Mutational analysis of a minibinder against a Methylobacterium response regulator

The binder, an 85-residue helical miniprotein, covered a surface of a Methylobacterium response regulator made up of a cluster of aspartates, a helix bearing hydrophobic and acidic side chains, and a proline-containing loop. All structures and binding effects described here were predicted by computation, not measured.

Target sequence: MEPSSPITTYRCICESVSHPEPCALVVDDDGLIRMDAMDILQDAGFRTFEASDGDKAMTLLAREHAVIVLLFTDVQMPGTRNGFAVARETASRWPHIAIVVASGHVRPEPGEMPEVARFIGKPFTSDMVHDHLRDILPDGRKPAPLRNREQAGSAP

Starting binder sequence: QNLSEKEWIKLLIELAFRIFKKYAKKILGSDDLKKVKKKMKSKKFRKDVYEKIFRRIFKRMGGKDEKIFNIAFKEFKEYVKKKLQ

Structure prediction before any mutation:
């Protein structure tokens, strides 16, 4: 008589799944300012992709959209797409991607960017960016450092 | 968010300092803080980099007024002095 199956009573319980670190795409044609934004997002726990213009951003999004959870884009960029165009196309094609548009100007006219996109004014600090990201990302898409840093405070 | 002029200048200066530090690291190929500080104090870096890159950052952050630029750049130079003592 054979012993009972060696099949472990393996239940489909997700506690053993490690979360891959969420990816963010930073789009800015100024390499130094782009690097600063990337550092801020990496400090929040994102892995980062980068693009120097809107057309390159769309090419990268078409390839990597499954792992990207955040688009962080400047408005004014060379090429055929500015940051508003990138934001609109991203919201239409990949609604899982949270969108932040960064500008030194006031909020754009209605319809210039998708309603789901959030605006952040330049210049910004790490804390300003992290606080916005805590607001707009669902918990399942937040990197651990962003969750840990916020959760010490009381919520209203 | 609408920032006061003073708050805007403060954020600009802090951003500019982060960028200059990264720029110095990139030129050196090193993260050594002592070497980075020494590079940022150097005559060549101050002569060739400070105003040119600060103005580039100022414009990218929405700055247009030359009077505001002059105030911000003066304060930036003082900020750098204090940070790099």
């Amino acid at each position: 008589m054979e012993p009972s199956s060696p099949i472990t009573t393996y239940r489909c319980i997700c506690e053993s799944v490690s979360h891959p670190e969420p990816c963010a795409l930073v789009v800015d044609d100024d390499g130094l300012i782009r690097m600063d934004a990337m550092d801020i997002l990496q400090d929040a726990g994102f892995r980062t992709f980068e693009a120097s213009d809107g057309d390159k951003a769309m090419t990268l999004l078409a390839r990597e959209h499954a792992v990207i959870v955040l688009l962080f884009t400047d408005v004014q960029m060379p090429g055929t797409r500015n940051g508003f165009a990138v934001a609109r196309e991203t919201a239409s094609r990949w609604p899982h991607i949270a969108i932040v548009v960064a500008s030194g100007h006031v909020r754009p006219e209605p319809g210039e960017m998708p309603e789901v996109a959030r605006f952040i004014g330049k210049p910004f600090t790490s804390d300003m960016v992290h606080d916005h990201l805590r607001d707009i990302l669902p918990d399942g898409r937040k990197p651990a450092p962003l969750r840990n840093r916020e959760q010490a405070g009381s919520a209203p | 968010q609408n920032l006061s002029e003073k708050e805007w200048i403060k954020l600009l200066i802090e951003l500019a300092f982060r960028i200059f530090k990264k720029y110095a690291k990139k030129i050196l190929g090193s993260d050594d803080l002592k070497k980075v500080k020494k590079k940022m104090k150097s005559k060549k870096f101050r002569k060739d980099v400070y105003e040119k890159i600060f103005r580039r950052i100022f414009k990218r952050m929405g700055g247009k007024d030359e009077k505001i630029f002059n105030i911000a750049f003066k304060e930036f130079k003082e900020y750098v002095k204090k940070k790099l003592q």

Binder helix 1 ran from target Pro123 to the target helix carrying Leu32 and Asp36, while binder helix 3 presented Arg56 and Arg60 to the aspartates. Each design was made from, and compared with, the best design so far, termed the template. All mutations were in the binder.

Design 1. I19W with I53L was computed to be strongly unfavorable. Both isoleucines had rested against target Leu32, with Ile19 also reaching target Ile33, and the mutant could not be placed reliably. Tryptophan may have overfilled this site, although the two mutations were not separated.

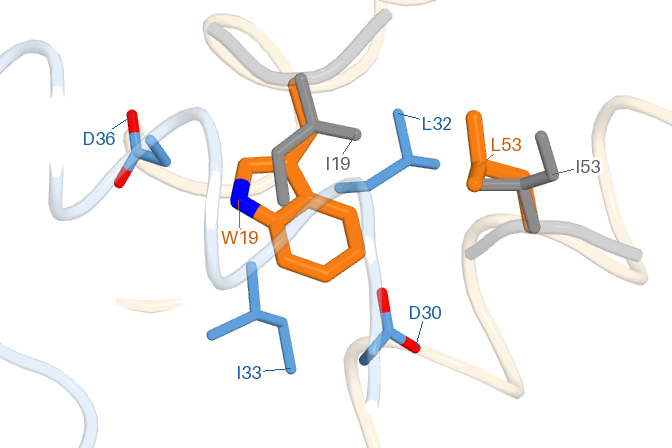
I19W and I53L near target Leu32 and Ile33, with old side chains in gray, new ones in orange and target residues in blue. The close-ups each come from a single predicted structure, whose polar contacts are dashed; some don't hold up in repeat predictions, and the text doesn't count them.

Design 2. R60K with K64M was computed to be neutral and was not adopted. Lys60 kept the arginine's salt bridges to target Asp28, Asp29 and Asp74, suggesting that either cation could serve here. Met64 lost only a marginal contact with target His105.

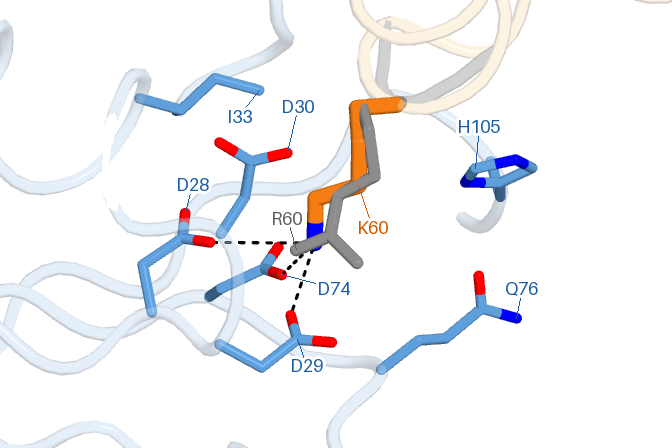
R60K among target Asp28, Asp29 and Asp74.

Design 3. For L11A with M61K, the computed effect was highly unfavorable. Leu11 had lain against target Pro123 and Thr125, and Met61 against target Ile33, Lys122 and Pro123. No dependable binding mode remained, plausibly because alanine removed hydrophobic surface and lysine brought a like charge toward target Lys122.

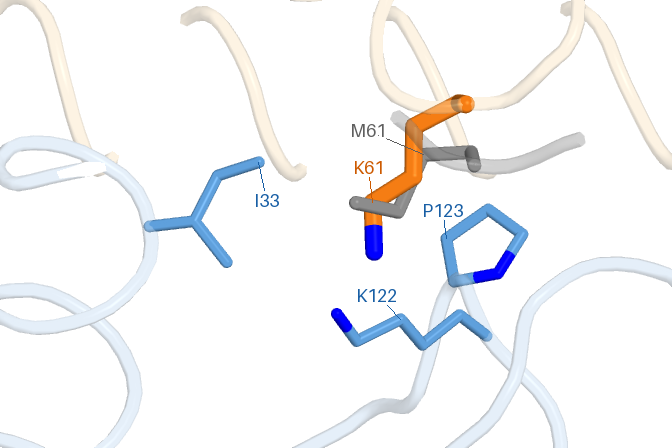
M61K beside target Ile33, Lys122 and Pro123.

Design 4. R56A with M61L was computed to be strongly unfavorable, leaving the binder's placement uncertain. Alanine could not reproduce the salt bridge from Arg56 to target Asp30 and offered less surface to target Leu32. The branched Leu61 may also have fitted differently from methionine.

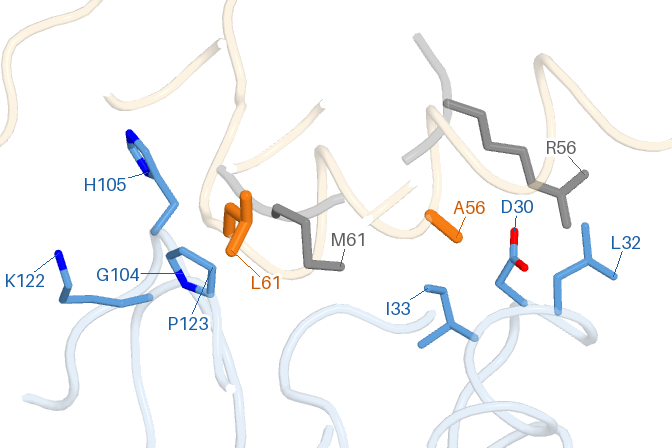
R56A and M61L with target Asp30, Leu32, Lys122 and Pro123.

Design 5. The pair L3Q and E14L was computed to be unfavorable. Gln3 lost a glancing contact with target Pro123, and position 14 engaged the target in neither form. Elsewhere, binder Lys22 lost its salt bridge to target Asp36, and binder Ile53 left target Leu32. Contacts at the mutated sites did not explain these shifts.

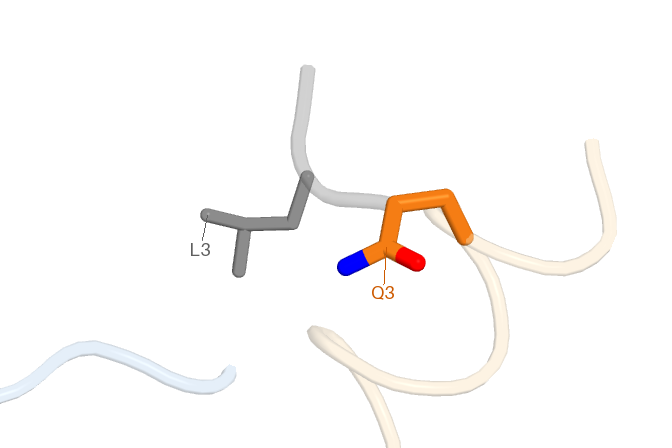
L3Q, with the old binder overlaid on the new pose and no target residue close enough to draw.

Design 6. K22N with M61F produced no clear computed change, and the template was kept. Asn22 replaced salt bridges to target Asp36 and Asp39 with a hydrogen bond to the latter, while Phe61 exchanged target Ile33 for Phe124. Binder Leu12 gained packing against target Pro123, but binder Arg60 lost its bridge to target Asp29, so gains and losses may have cancelled.

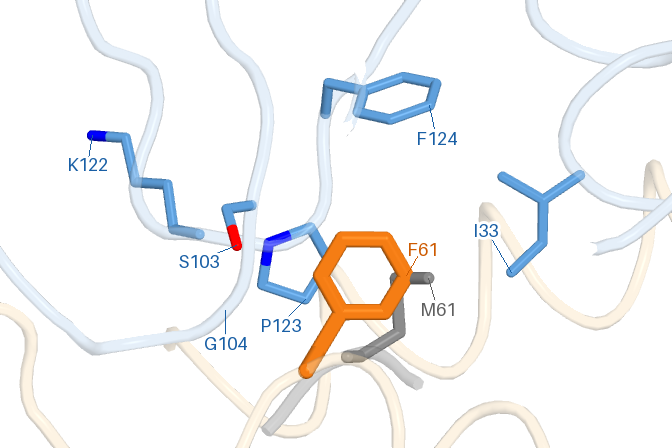
M61F near target Ile33, Lys122, Pro123 and Phe124.

Design 7. Combining L12I and R18K was computed to be unfavorable. Ile12 met target Pro123 more fully than leucine had, and Lys18 preserved the salt bridge to target Asp36. The contacts therefore gave no evident reason for the decline.

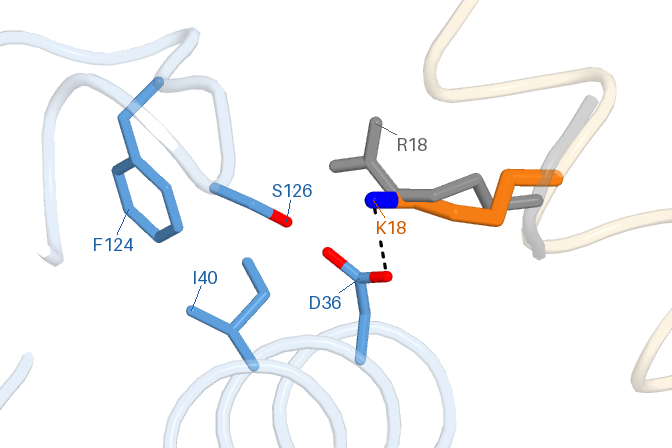
R18K with target Asp36, Ile40 and Phe124.

Design 8. L15I with K22T was computed to be markedly unfavorable and yielded no well-defined complex. Leu15 had contacted target Asp36, and Lys22 had paired with target Asp36 and Asp39. Both replacements were beta-branched, which may have destabilized binder helix 1 or altered its fit.

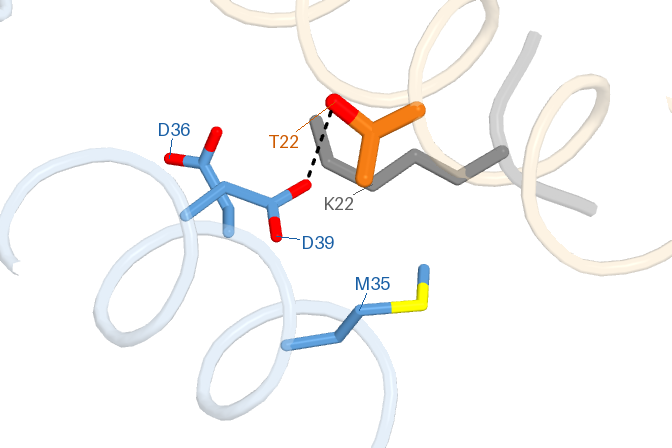
K22T facing target Met35, Asp36 and Asp39.

Design 9. The computed effect of L11F with R18K was strongly unfavorable, and no reliable docking arrangement emerged. Because Lys18 had still paired with target Asp36 in design 7, the likelier cause was a bulky ring where Leu11 had met target Pro123 and Thr125, though this was not isolated.

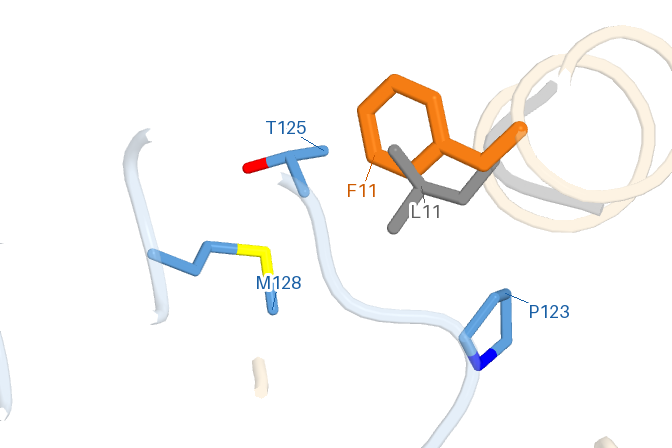
L11F beside target Pro123, Thr125 and Met128.

Design 10. R60K with G62P was computed to be highly unfavorable. Lys60 retained all its salt bridges, and Pro62 lay against target His105, whereas glycine had grazed target Gly104. Binder Met61, however, lost target Ile33. Since design 2 had tolerated R60K, proline probably strained the loop after binder helix 3.

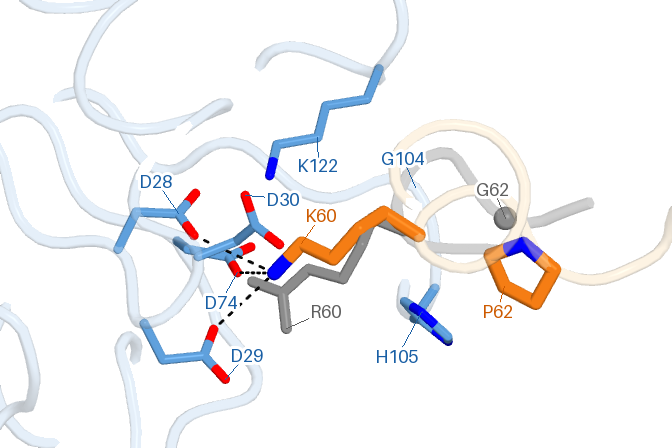
R60K and G62P near target Asp28, Asp29, Asp74 and His105.

Design 11. K22I with K64H was computed to be about neutral and was not carried forward. Ile22 contacted target Met35 and Asp36 without the lysine's salt bridges, and His64 lost a faint contact with target His105. As in design 6, a charge at binder position 22 appeared dispensable.

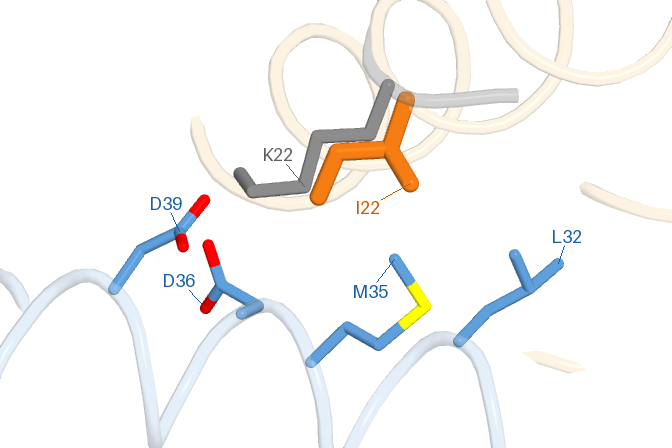
K22I with target Leu32, Met35, Asp36 and Asp39.

Design 12. L15M with K22Q was computed to be favorable and became the template. Where leucine had reached only target Asp36, Met15 also met target Ile33, Pro123 and Phe124. Gln22 stayed against target Met35 and traded the salt bridges for a hydrogen bond to target Asp39. The flexible methionine may have filled space between the target's helix and loop, but neither mutation was tested alone.

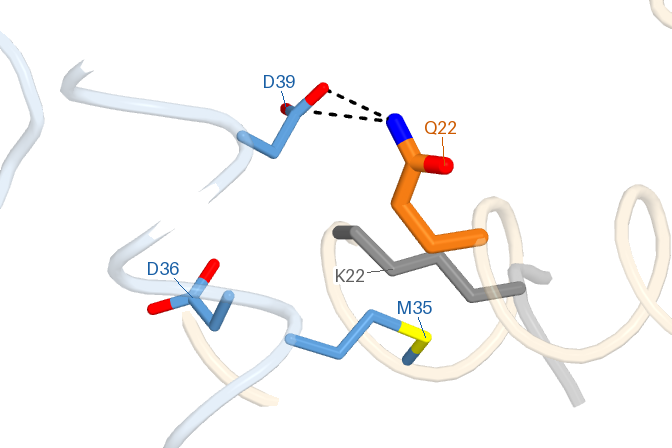
K22Q beside target Met35, Asp36 and Asp39.

Design 13. M15Y with R60D was computed to be strongly unfavorable. Tyr15 only brushed the target where methionine had packed broadly. Asp60 gained a salt bridge to target Lys122, but lost the arginine's bridge to target Asp29 and sat near target Asp74. Lost packing and charge repulsion were both plausible causes.

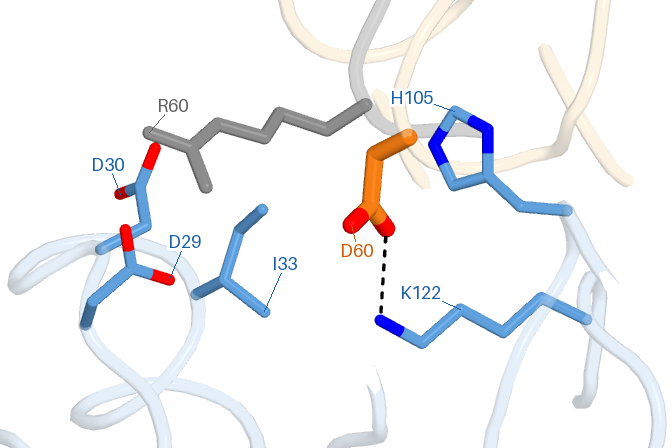
R60D near target Asp29, Ile33 and Lys122.

Design 14. For W8F with L11M, the computed outcome was highly unfavorable. Phe8 remained on target Pro123, and Met11 extended from that proline to target Phe124, Thr125 and Met128, while binder Met15 lost target Asp36. These contacts did not account for so large a decline, and poorer packing within the binder was one possibility.

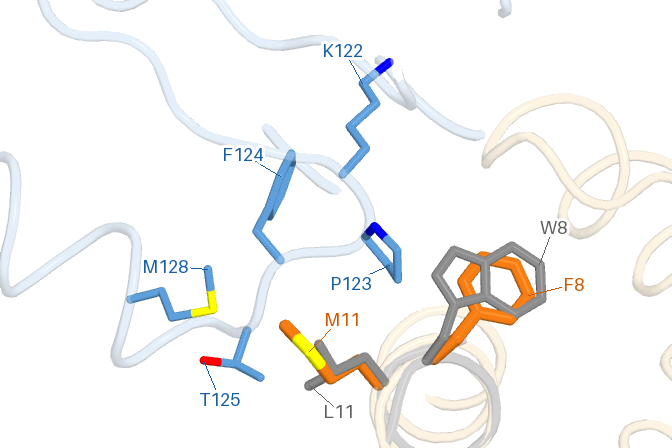
W8F and L11M with target Pro123, Phe124, Thr125 and Met128.

Design 15. L3Y with M61V was computed to be favorable, and both mutations entered the template. Tyr3 lightly touched target Met128, where leucine had made no lasting contact. Val61 kept target Lys122 and Pro123 but gave up target Ile33, and binder Met15 lost target Asp36. The contacts did not explain the gain, which could not be assigned to either mutation.

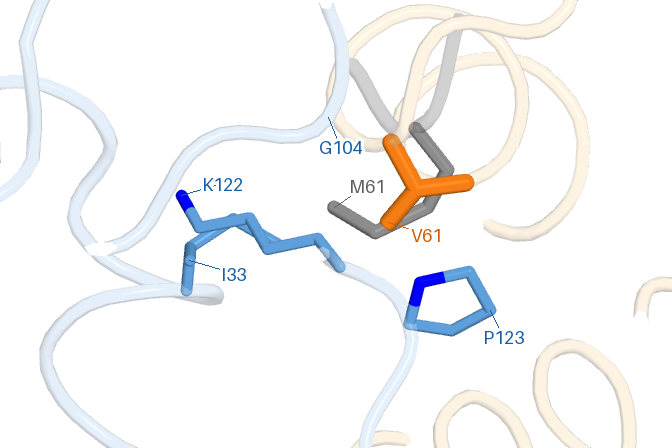
M61V beside target Ile33, Lys122 and Pro123.

Design 16. Q22K with E78K was computed to be unfavorable. Lys22 formed a salt bridge to target Asp39 but lacked the glutamine's packing against target Met35 and its hydrogen bond to the backbone of target Asp36. Binder Ile53 also left target Leu32. Position 78 made no stable target contact before or after.

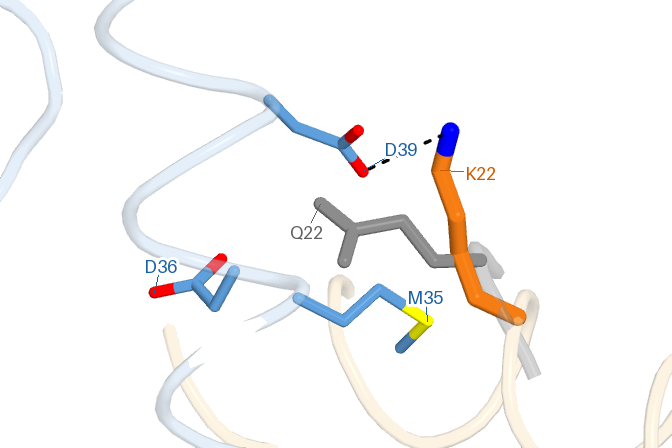
Q22K facing target Met35, Asp36 and Asp39.

Design 17. Pairing Q22K with R60K had an unfavorable computed effect. Lys60 reproduced the arginine's contacts, whereas Lys22 again engaged only target Asp39. Together with design 16, this suggested that glutamine suited position 22 better than lysine in this template, despite the acidic surroundings.

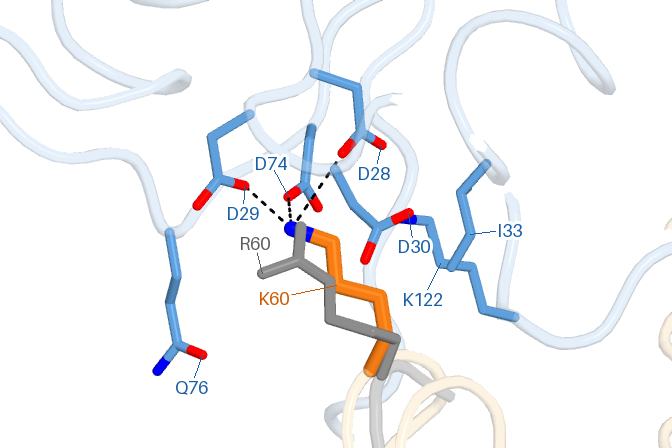
R60K with target Asp28, Asp29, Asp30 and Asp74.

Design 18. L11H with L12I was computed to be markedly unfavorable. His11 kept target Pro123 but exchanged target Met128 for Thr125, Ile12 packed more fully against the proline, and binder Tyr23 lost target Leu32. A polar ring may have suited this hydrophobic site poorly, although L12I, shared with design 7, could also have contributed.

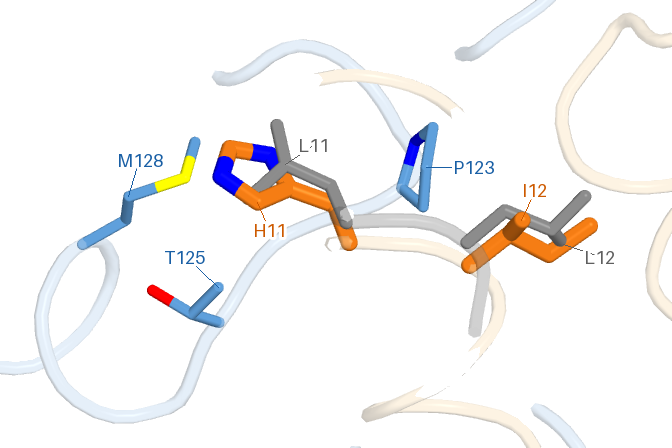
L11H and L12I near target Pro123, Thr125 and Met128.

Design 15 was the best overall. It carried L3Y, L15M, K22Q and M61V, gave a confidently modelled interface, and was computed to be favorable relative to the start.

Final binder sequence: QNYSEKEWIKLLIEMAFRIFKQYAKKILGSDDLKKVKKKMKSKKFRKDVYEKIFRRIFKRVGGKDEKIFNIAFKEFKEYVKKKLQ

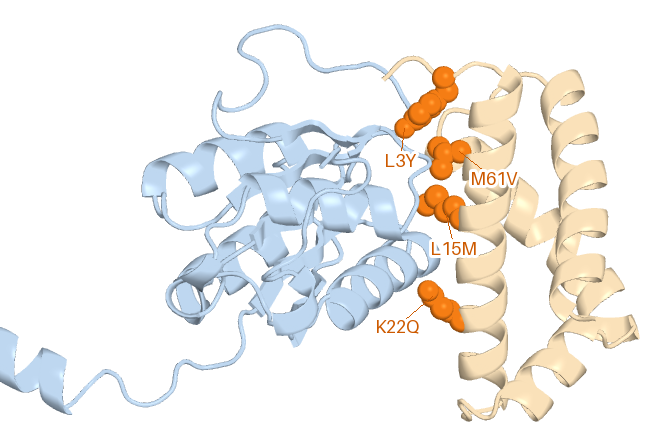
The final complex, with the target in pale blue, the binder in pale orange and side chains that differ from the start as orange spheres.

Overall, the predictions favored hydrophobic cover for two target patches: binder Trp8, Leu11, Met15 and Val61 around target Pro123, and binder Ile19, Tyr23 and Ile53 around target Leu32. They also favored cations at binder positions 18, 56 and 60, facing target Asp36, Asp30 and the Asp28, Asp29 and Asp74 cluster, respectively. Arginine was retained at all three, although lysine appeared tolerable at 60. Binder position 22 needed no charge and fared best as a hydrogen-bonding glutamine alongside Met15.

With the caveat that every mutation was tested in a pair, the predictions argued against replacing binder Leu11, placing large aromatics at 15 or 19, removing or reversing the charge at 56 or 60, and introducing lysine at 61 or proline at 62. Additional contacts alone did not reliably improve predicted binding.